Mutating a minibinder against a bacterial YlbF family regulator

The target is a bacterial YlbF family regulator: MTTLSPEIEQAARTLGQALRANPAVQAYLEAAQRVAADPEAADLEKQLYATYEALIARQQKGEQIPREEVEAFYALRDRFFSHPVVQERENALQPLKSLFLEAGVELSAPLGVDYTTLAQKG

The starting minibinder is: MSREEIIFEAVAAILLLLGKLFRNPKGVKYFYRFVKRYYKALGMSPEEQKEARRRLRRVARIVLREMFEDEEFEEEEEEE

Structure prediction before any mutation:
Amino acid sequence: MTTLSPEIEQAARTLGQALRANPAVQAYLEAAQRVAADPEAADLEKQLYATYEALIARQQKGEQIPREEVEAFYALRDRFFSHPVVQERENALQPLKSLFLEAGVELSAPLGVDYTTLAQKG
Amino acid sequence: MSREEIIFEAVAAILLLLGKLFRNPKGVKYFYRFVKRYYKALGMSPEEQKEARRRLRRVARIVLREMFEDEEFEEEEEEE
């Protein structure tokens, strides 16, 4: 069956709601909103991802990307990630990563699996 | 579905969520390898494994939607 049981669906909703109440999640959401609301940052992000996707597609077709185009991409990337609201979002992401790593450790214990060690060393 | 299977799927969905949220392709790849070994130990056919992975993705999608209250994090289902 492809349908989840009602109990599992409700547990998933409960977990998501509990995570949303966490201050680190709220701080990340607020920082992400500020990036989306900043016209310059939002425009840089659109340009960055559009350029990145175009370059990846050309490389996958076997094209060599001219050096000046690679350098232009790195300049765009640097401009985007040096933007103050973007830096705030990146800073807010670090405590969120820590929260989820701790949650992963706590949830791995009942299964007897050391997921975090294996994920780090592959 | 047994209690152990329910607990495993819930934990696995949360671990998949963590991998996708942090855009850690190495962690996501390792997660799928771990889940494959577990399903294989249970004797699941390839078709049963595919359905179980679909359920895991649905759980992760529900958690993400509730956590962010944002359909922007809904992902189209990808099958391999």
């Amino acid at each position: 069956m492809t349908t989840l049981s009602p109990e599992i669906e409700q547990a998933a909703r409960t977990l998501g709601q509990a995570l949303r109440a966490n201050p680190a999640v709220q701080a990340y959401l607020e920082a992400a909103q500020r990036v989306a609301a900043d016209p310059e940052a939002a425009d840089l992000e659109k340009q960055l991802y559009a350029t990145y996707e175009a370059l990846i597609a050309r490389q996958q077709k076997g094209e060599q990307i001219p050096r000046e185009e690679v350098e232009a991409f790195y300049a765009l990337r640097d401009r985007f990630f040096s933007h103050p609201v973007v830096q705030e979002r990146e800073n807010a992401l670090q405590p969120l990563k820590s929260l989820f790593l701790e949650a992963g450790v706590e949830l791995s214990a009942p299964l007897g699996v050391d997921y975090t060690t294996l994920a780090q060393k592959g | 579905m047994s209690r152990e299977e329910i607990i495993f799927e819930a934990v696995a969905a949360i671990l998949l969520l963590l991998g996708k949220l942090f855009r850690n392709p190495k962690g996501v790849k390792y997660f799928y390898r771990f889940v494959k070994r577990y399903y294989k130990a249970l004797g699941m056919s390839p078709e049963e494994q595919k359905e179980a992975r679909r359920r895991l993705r649905r759980v992760a999608r529900i958690v993400l939607r509730e956590m962010f209250e944002d359909e922007e994090f809904e992902e189209e289902e990808e099958e391999e």

Every structure and binding outcome here is a computed prediction, not a measurement.

The first trial changes the binder's Ala10 to Leu in helix 1 and Met67 to Thr in helix 3. Neither has reliable contacts beforehand, since the starting design cannot be confidently placed on the target. According to the structural model, the pair greatly increases binding, and both mutations are kept. Leu10 rests against the target's Ala11, Ala12 and Leu15, while Thr67 meets target Leu19 and Val25 and hydrogen-bonds to the Gly16 backbone. A larger hydrophobic side chain and a directional bond could each help seat the binder.

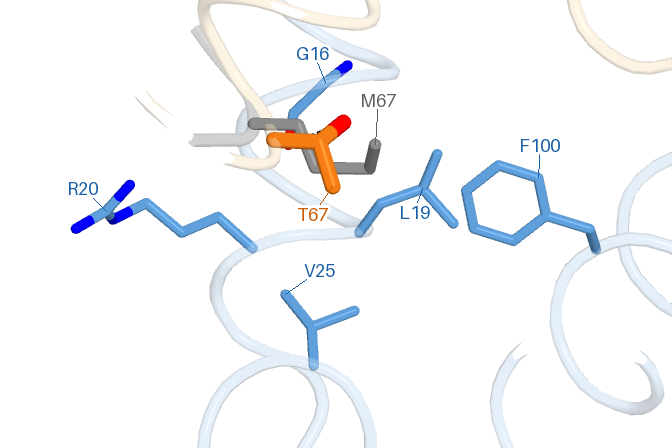
Met67 (gray) to Thr (orange), with target Gly16, Leu19, Arg20 and Val25 in blue. These views use one predicted model apiece and draw its polar contacts as dashes; the discussion ignores those that don't recur across predictions.

Trial 2 changes Asn24 to Asp, at a binder loop position that hydrogen-bonds to the backbone of target Gly122. With Asp24 in place, the binder is predicted to outperform the best design so far, and the mutation stays. The new negative charge forms a salt bridge with target Lys97, a likely source of the gain.

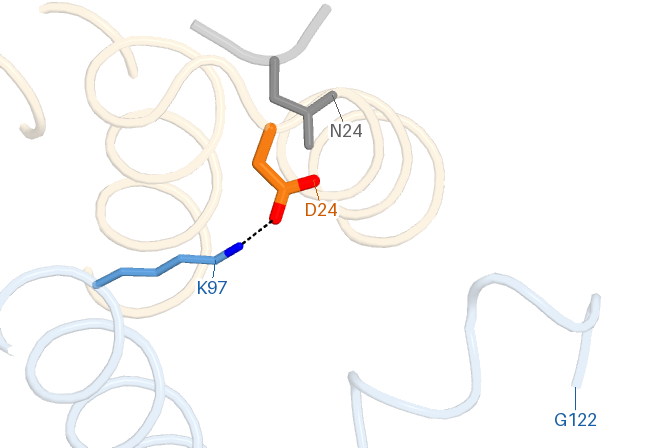
Asn24 to Asp, with target Lys97 and Gly122.

Trial 3 changes Ile6 to Asp and Glu9 to Val in helix 1. Ile6 grazes the target around Ile8, which Glu9 also touches. When assessed, this binder is predicted to fall far below the best design so far. Asp6 now lies against target Ile8, and Val9 finds no lasting partner. Pressing a charge onto that hydrophobic side chain may be costly, though either mutation could be responsible.

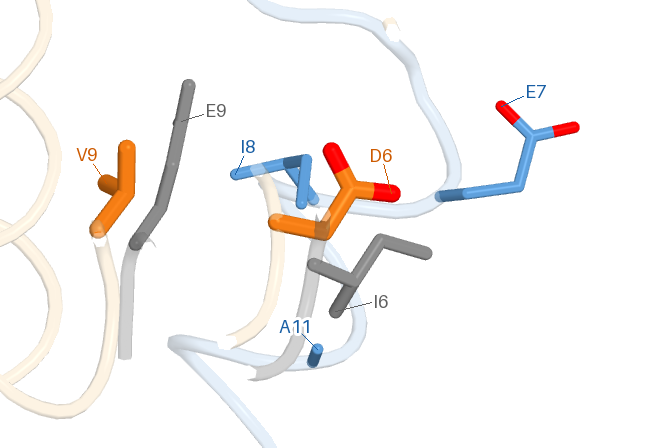
Ile6 to Asp and Glu9 to Val, with target Glu7, Ile8 and Ala11.

Trial 4 changes Ile7 to Leu, Val11 to Ala and Leu15 to Phe along helix 1. On the target, Ile7 touches Pro110 and Leu111, Val11 touches Leu107 and Ser108, and the binder's Leu15 touches Tyr115. The mutations help predicted binding and are carried forward. Ala11 keeps valine's partners, and Phe15 meets target Gly104. Alanine may let the helices sit closer while the ring covers the exposed surface at glycine, but their contributions are not separated.

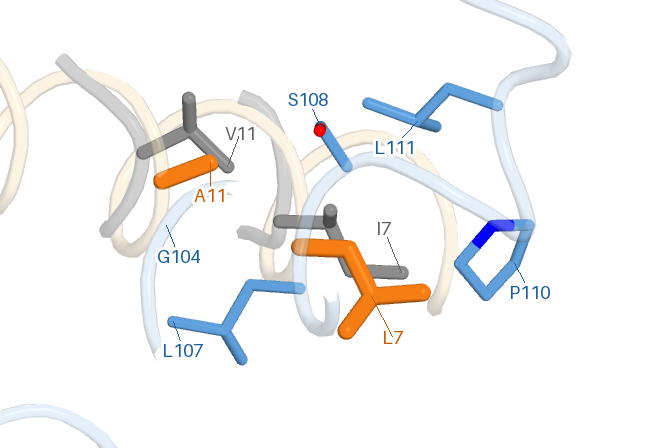
Val11 to Ala and Ile7 to Leu, with target Leu107, Ser108, Pro110 and Leu111.

Trial 5 changes Glu4 to His and Glu9 to Arg in helix 1, plus Glu69 to Ala in the tail. These glutamates contact target Leu111, Ile8 and Arg20 respectively, the last through a salt bridge. The predicted effect on complex formation is negligible, so the glutamates remain. His4 and Arg9 keep the same partners. The Arg20 bridge disappears, perhaps offset by the return of the bridge from Asp24 to target Lys97, which lapses in trial 4.

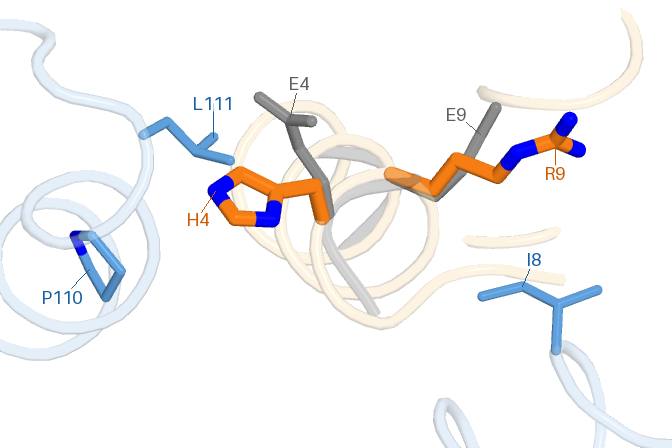
Glu4 to His and Glu9 to Arg, with target Ile8, Pro110 and Leu111.

Trial 6 changes Leu10 to Gly and Thr67 to Phe. Leu10 sits among target Ile8, Ala11, Ala12, Leu15 and Leu107, and Thr67 bonds to target Gly16. According to the model, the pair sharply decreases binding, leaving no dependable arrangement of the complex. Glycine removes a hydrophobic anchor and tends to loosen helices, while a phenylalanine side chain cannot make threonine's hydrogen bond. Either could explain the loss.

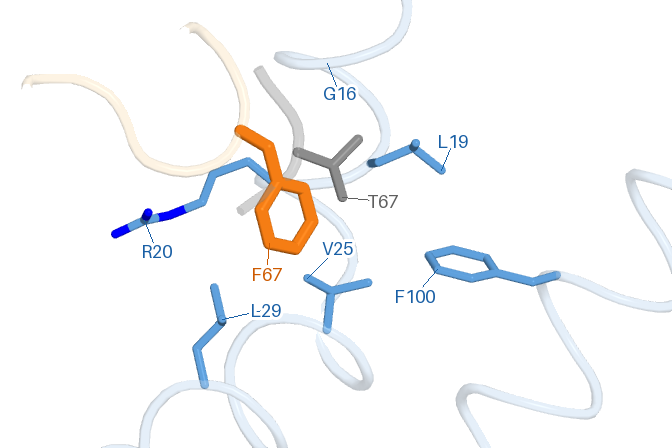
Thr67 to Phe, with target Gly16, Leu19, Arg20 and Val25.

Trial 7 changes Leu18 to Phe, where helix 1 touches target Lys97 and Leu101. With Phe18 in place, the binder is predicted to underperform the best design so far. The ring adds target Phe100 to those partners, but the binder's Arg33 lets go of target Leu118. Extra bulk here may disturb the fit elsewhere.

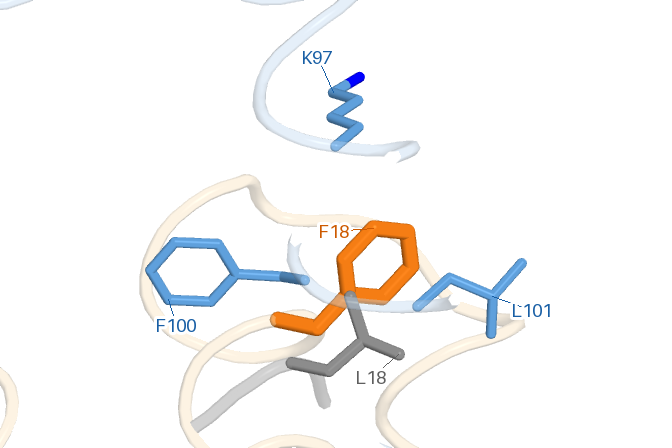
Leu18 to Phe, with target Lys97, Phe100 and Leu101.

Trial 8 changes Ala11 to Tyr, along with Arg58 to Leu and Phe68 to Leu in helix 3. Ala11 faces target Leu107 and Ser108, Arg58 hydrogen-bonds to the backbone of target Thr2, and Phe68 nestles among target Val25, Tyr28, Leu29, Leu96 and Phe100. The computed assessment puts this binder far behind the best design so far, and its placement is uncertain. Crowding at position 11, a lost hydrogen bond and an underfilled pocket are all plausible causes.

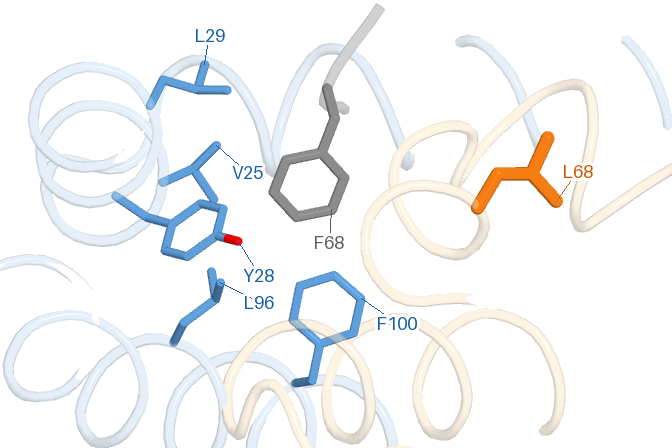
Phe68 to Leu, overlaid on the earlier pose, with target Val25, Tyr28, Leu29, Leu96 and Phe100.

Trial 9 changes Phe34 to Tyr in helix 2 and Arg55 to Tyr in helix 3. Phe34 touches target Ser108, Leu111 and Val113, and Arg55 touches target Leu4. The mutations badly hurt predicted binding, and no trustworthy complex emerges. Burying a hydroxyl at position 34 might be costly, but there are no contacts to confirm this.

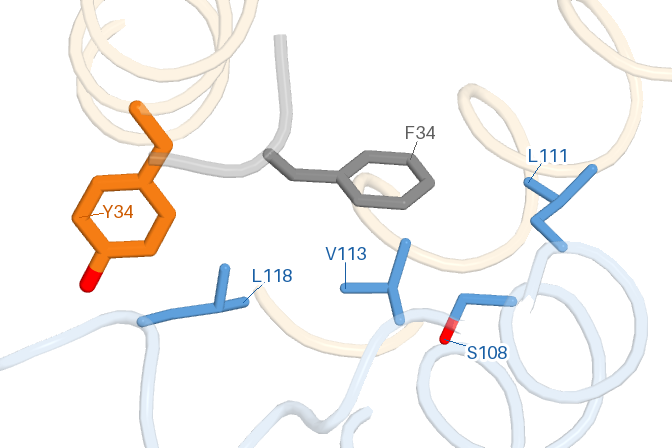
Phe34 to Tyr, overlaid on the earlier pose, with target Ser108, Leu111 and Val113.

Trial 10 changes Ala11 to Leu, opposite target Leu107 and Ser108, and Val59 to Phe, where helix 3 meets target Leu4 and Ile8. The predicted consequence for complex formation is a large loss. Leu11 reaches target Gly104 and Tyr115, and Phe59 reaches target Ala12, but the binder's Leu10 loses target Ile8 and Ala11. The larger side chains may be propping the helices apart.

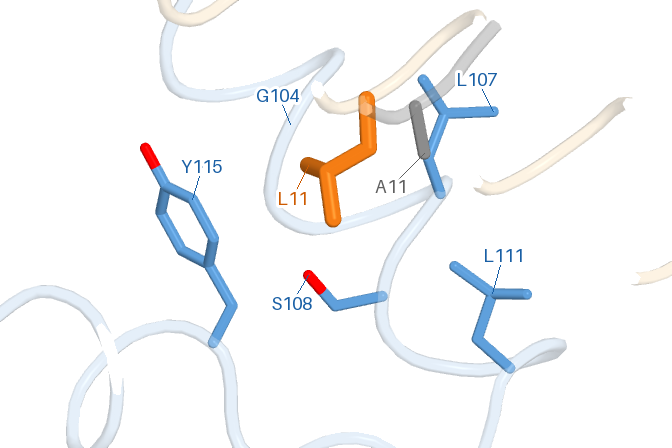
Ala11 to Leu, with target Gly104, Leu107, Ser108 and Tyr115.

Trial 11 changes Ile14 to Leu in helix 1 and Phe34 to Leu in helix 2. Ile14 touches target Leu15, Phe100, Ala103 and Gly104, while Phe34 touches target Ser108, Leu111 and Val113. According to the model, the pair increases binding, and both are kept. Leu14 retains its partners, Leu34 keeps only Ser108, and the binder's Phe15 gains target Leu101 and Val105. Helix 1 may settle more snugly, through either mutation or both.

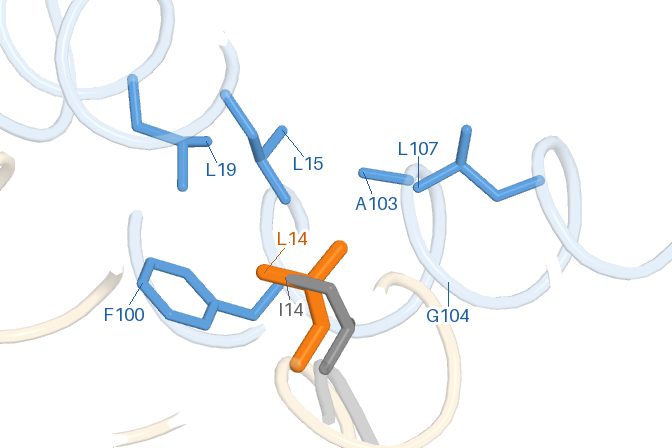
Ile14 to Leu, with target Leu15, Phe100, Ala103 and Gly104.

Trial 12 changes Ala11 to Ile and Arg58 to Lys. Ala11 lies against target Gly104, Leu107 and Ser108, and Arg58 against target Thr2 and Leu4. With these in place, the binder is predicted to do far worse than the best design so far. Lys58 preserves arginine's contacts, whereas binder positions 11, 14 and 15 all lose target Gly104. This suggests that the branched isoleucine acts as a wedge, even though it reaches target Tyr115.

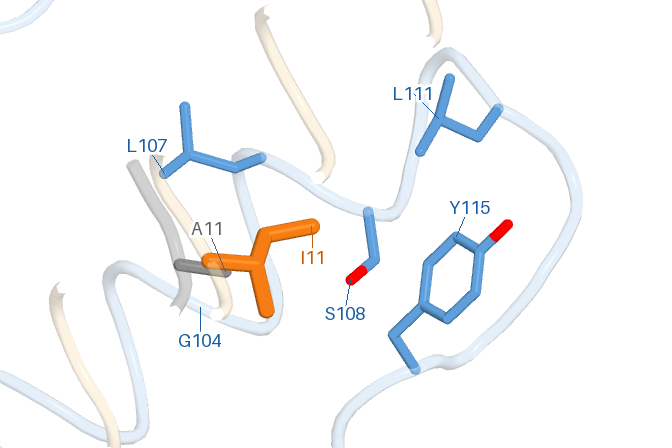
Ala11 to Ile, with target Gly104, Leu107, Ser108 and Tyr115.

Trial 13 changes Glu9 to Ile and Val59 to Glu, which touch target Ile8 and Leu4 respectively. When assessed, this binder is predicted to trail the best design so far by a wide margin, with no reliable placement. A charge beside the hydrophobic Leu4 is one possible cause, though Ile9 cannot be ruled out.

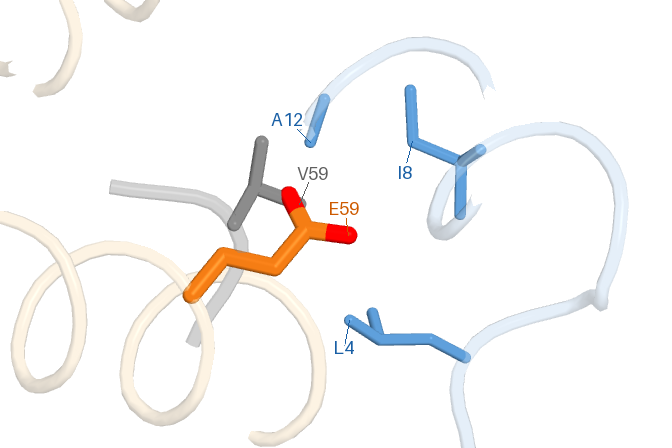
Val59 to Glu, overlaid on the earlier pose, with target Leu4, Ile8 and Ala12.

Trial 14 changes Leu10 to Tyr and Glu51 to Leu. Leu10 contacts target Ile8, Ala11, Ala12 and Leu15, while Glu51 in helix 3 only brushes target Thr2. The pair severely hurts modelled binding. Tyr10 hydrogen-bonds to the backbone of target Ile8 but leaves target Leu15, Leu51 has no stable contact, and the binder shifts. Tyrosine is probably too large for this spot.

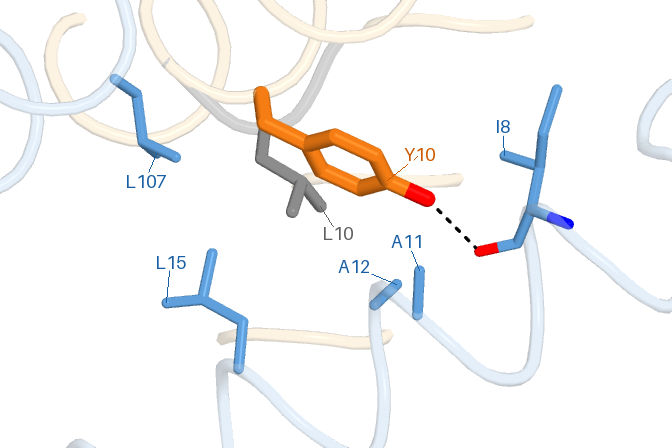
Leu10 to Tyr, with target Ile8, Ala11, Ala12, Leu15 and Leu107.

Trial 15 changes Lys26 to Arg, where helix 2 touches target Leu101. This makes essentially no difference to predicted complex formation, and lysine stays. Arg26 touches the same leucine, suggesting that either long side chain serves.

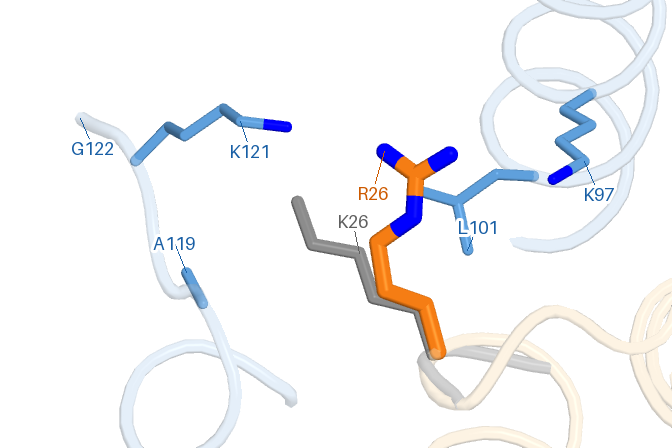
Lys26 to Arg, with target Lys97, Leu101 and Ala119.

Trial 16 changes Met1 to Pro. This terminal binder residue touches target Ser5 and Ile8, and its backbone hydrogen-bonds to target Glu7. According to the model, the mutation decreases binding. Pro1 touches all three but loses the hydrogen bond, perhaps because its ring constrains the backbone nitrogen.

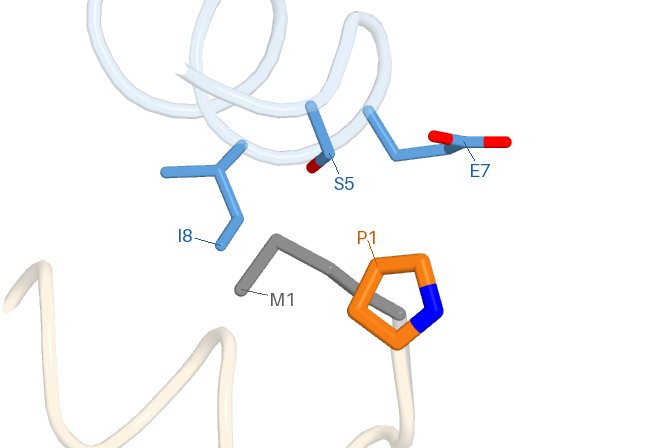
Met1 to Pro, with target Ser5, Glu7 and Ile8.

Trial 17 changes Lys26 to Arg and Tyr30 to Met in helix 2. Both touch target Leu101, and Tyr30 also meets target Val105, Tyr115 and Leu118. With the pair in place, the binder is predicted to roughly match the best design so far, and neither is adopted. Arg26 keeps Leu101, while Met30 holds only Leu101 and Tyr115, so the ring's other contacts appear dispensable here.

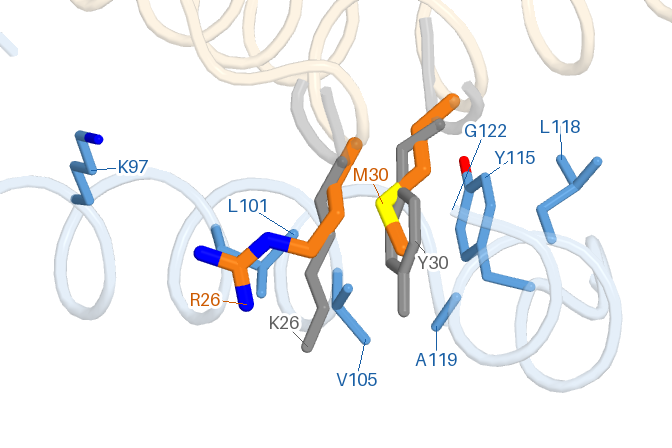
Tyr30 to Met and Lys26 to Arg, with target Leu101, Val105, Tyr115 and Leu118.

The best design overall comes from trial 11 and is predicted to bind far better than the start. It carries Leu7, Leu10, Ala11, Leu14, Phe15, Asp24, Leu34 and Thr67: MSREEILFELAAALFLLLGKLFRDPKGVKYFYRLVKRYYKALGMSPEEQKEARRRLRRVARIVLRETFEDEEFEEEEEEE

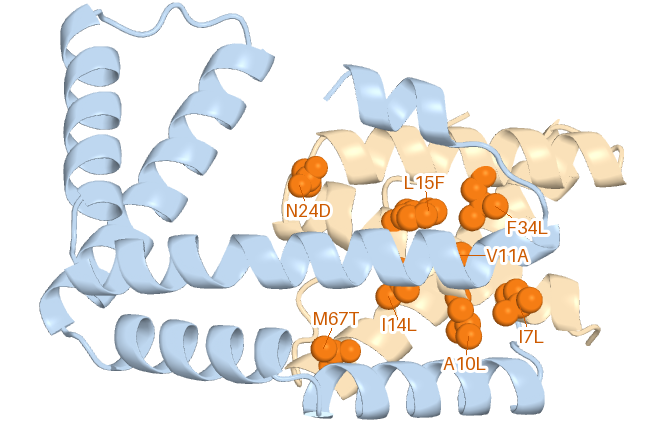
The final complex, with the target pale blue, the binder pale orange and side chains that differ from the start as orange spheres.

The predictions favor a binder that lays a close-fitting hydrophobic face of helix 1 against the target's helices. That means leucines at binder positions 10, 14 and 18, a small alanine at 11 opposite target Gly104, Leu107 and Ser108, and phenylalanine at 15. On helix 3, the favored design hydrogen-bonds to the target's backbone through Arg58 and Thr67, sets Val59 against target Leu4, and fills a hydrophobic pocket with Phe68. Aspartate is favored over asparagine at binder position 24, near target Lys97, although their salt bridge is absent from the final model. Binder positions 4, 26, 30 and 69 appear more tolerant.

The predictions disfavor extra bulk at binder positions 11 and 18, glycine or tyrosine at 10, proline at 1, and acidic residues at 6 or 59. Only the lessons at 1, 18 and 24 among these preferences come from single mutations, so the others are less certain. Across the trials, a side chain that gains contacts of its own tends to lower predicted binding when its neighbors lose their fit.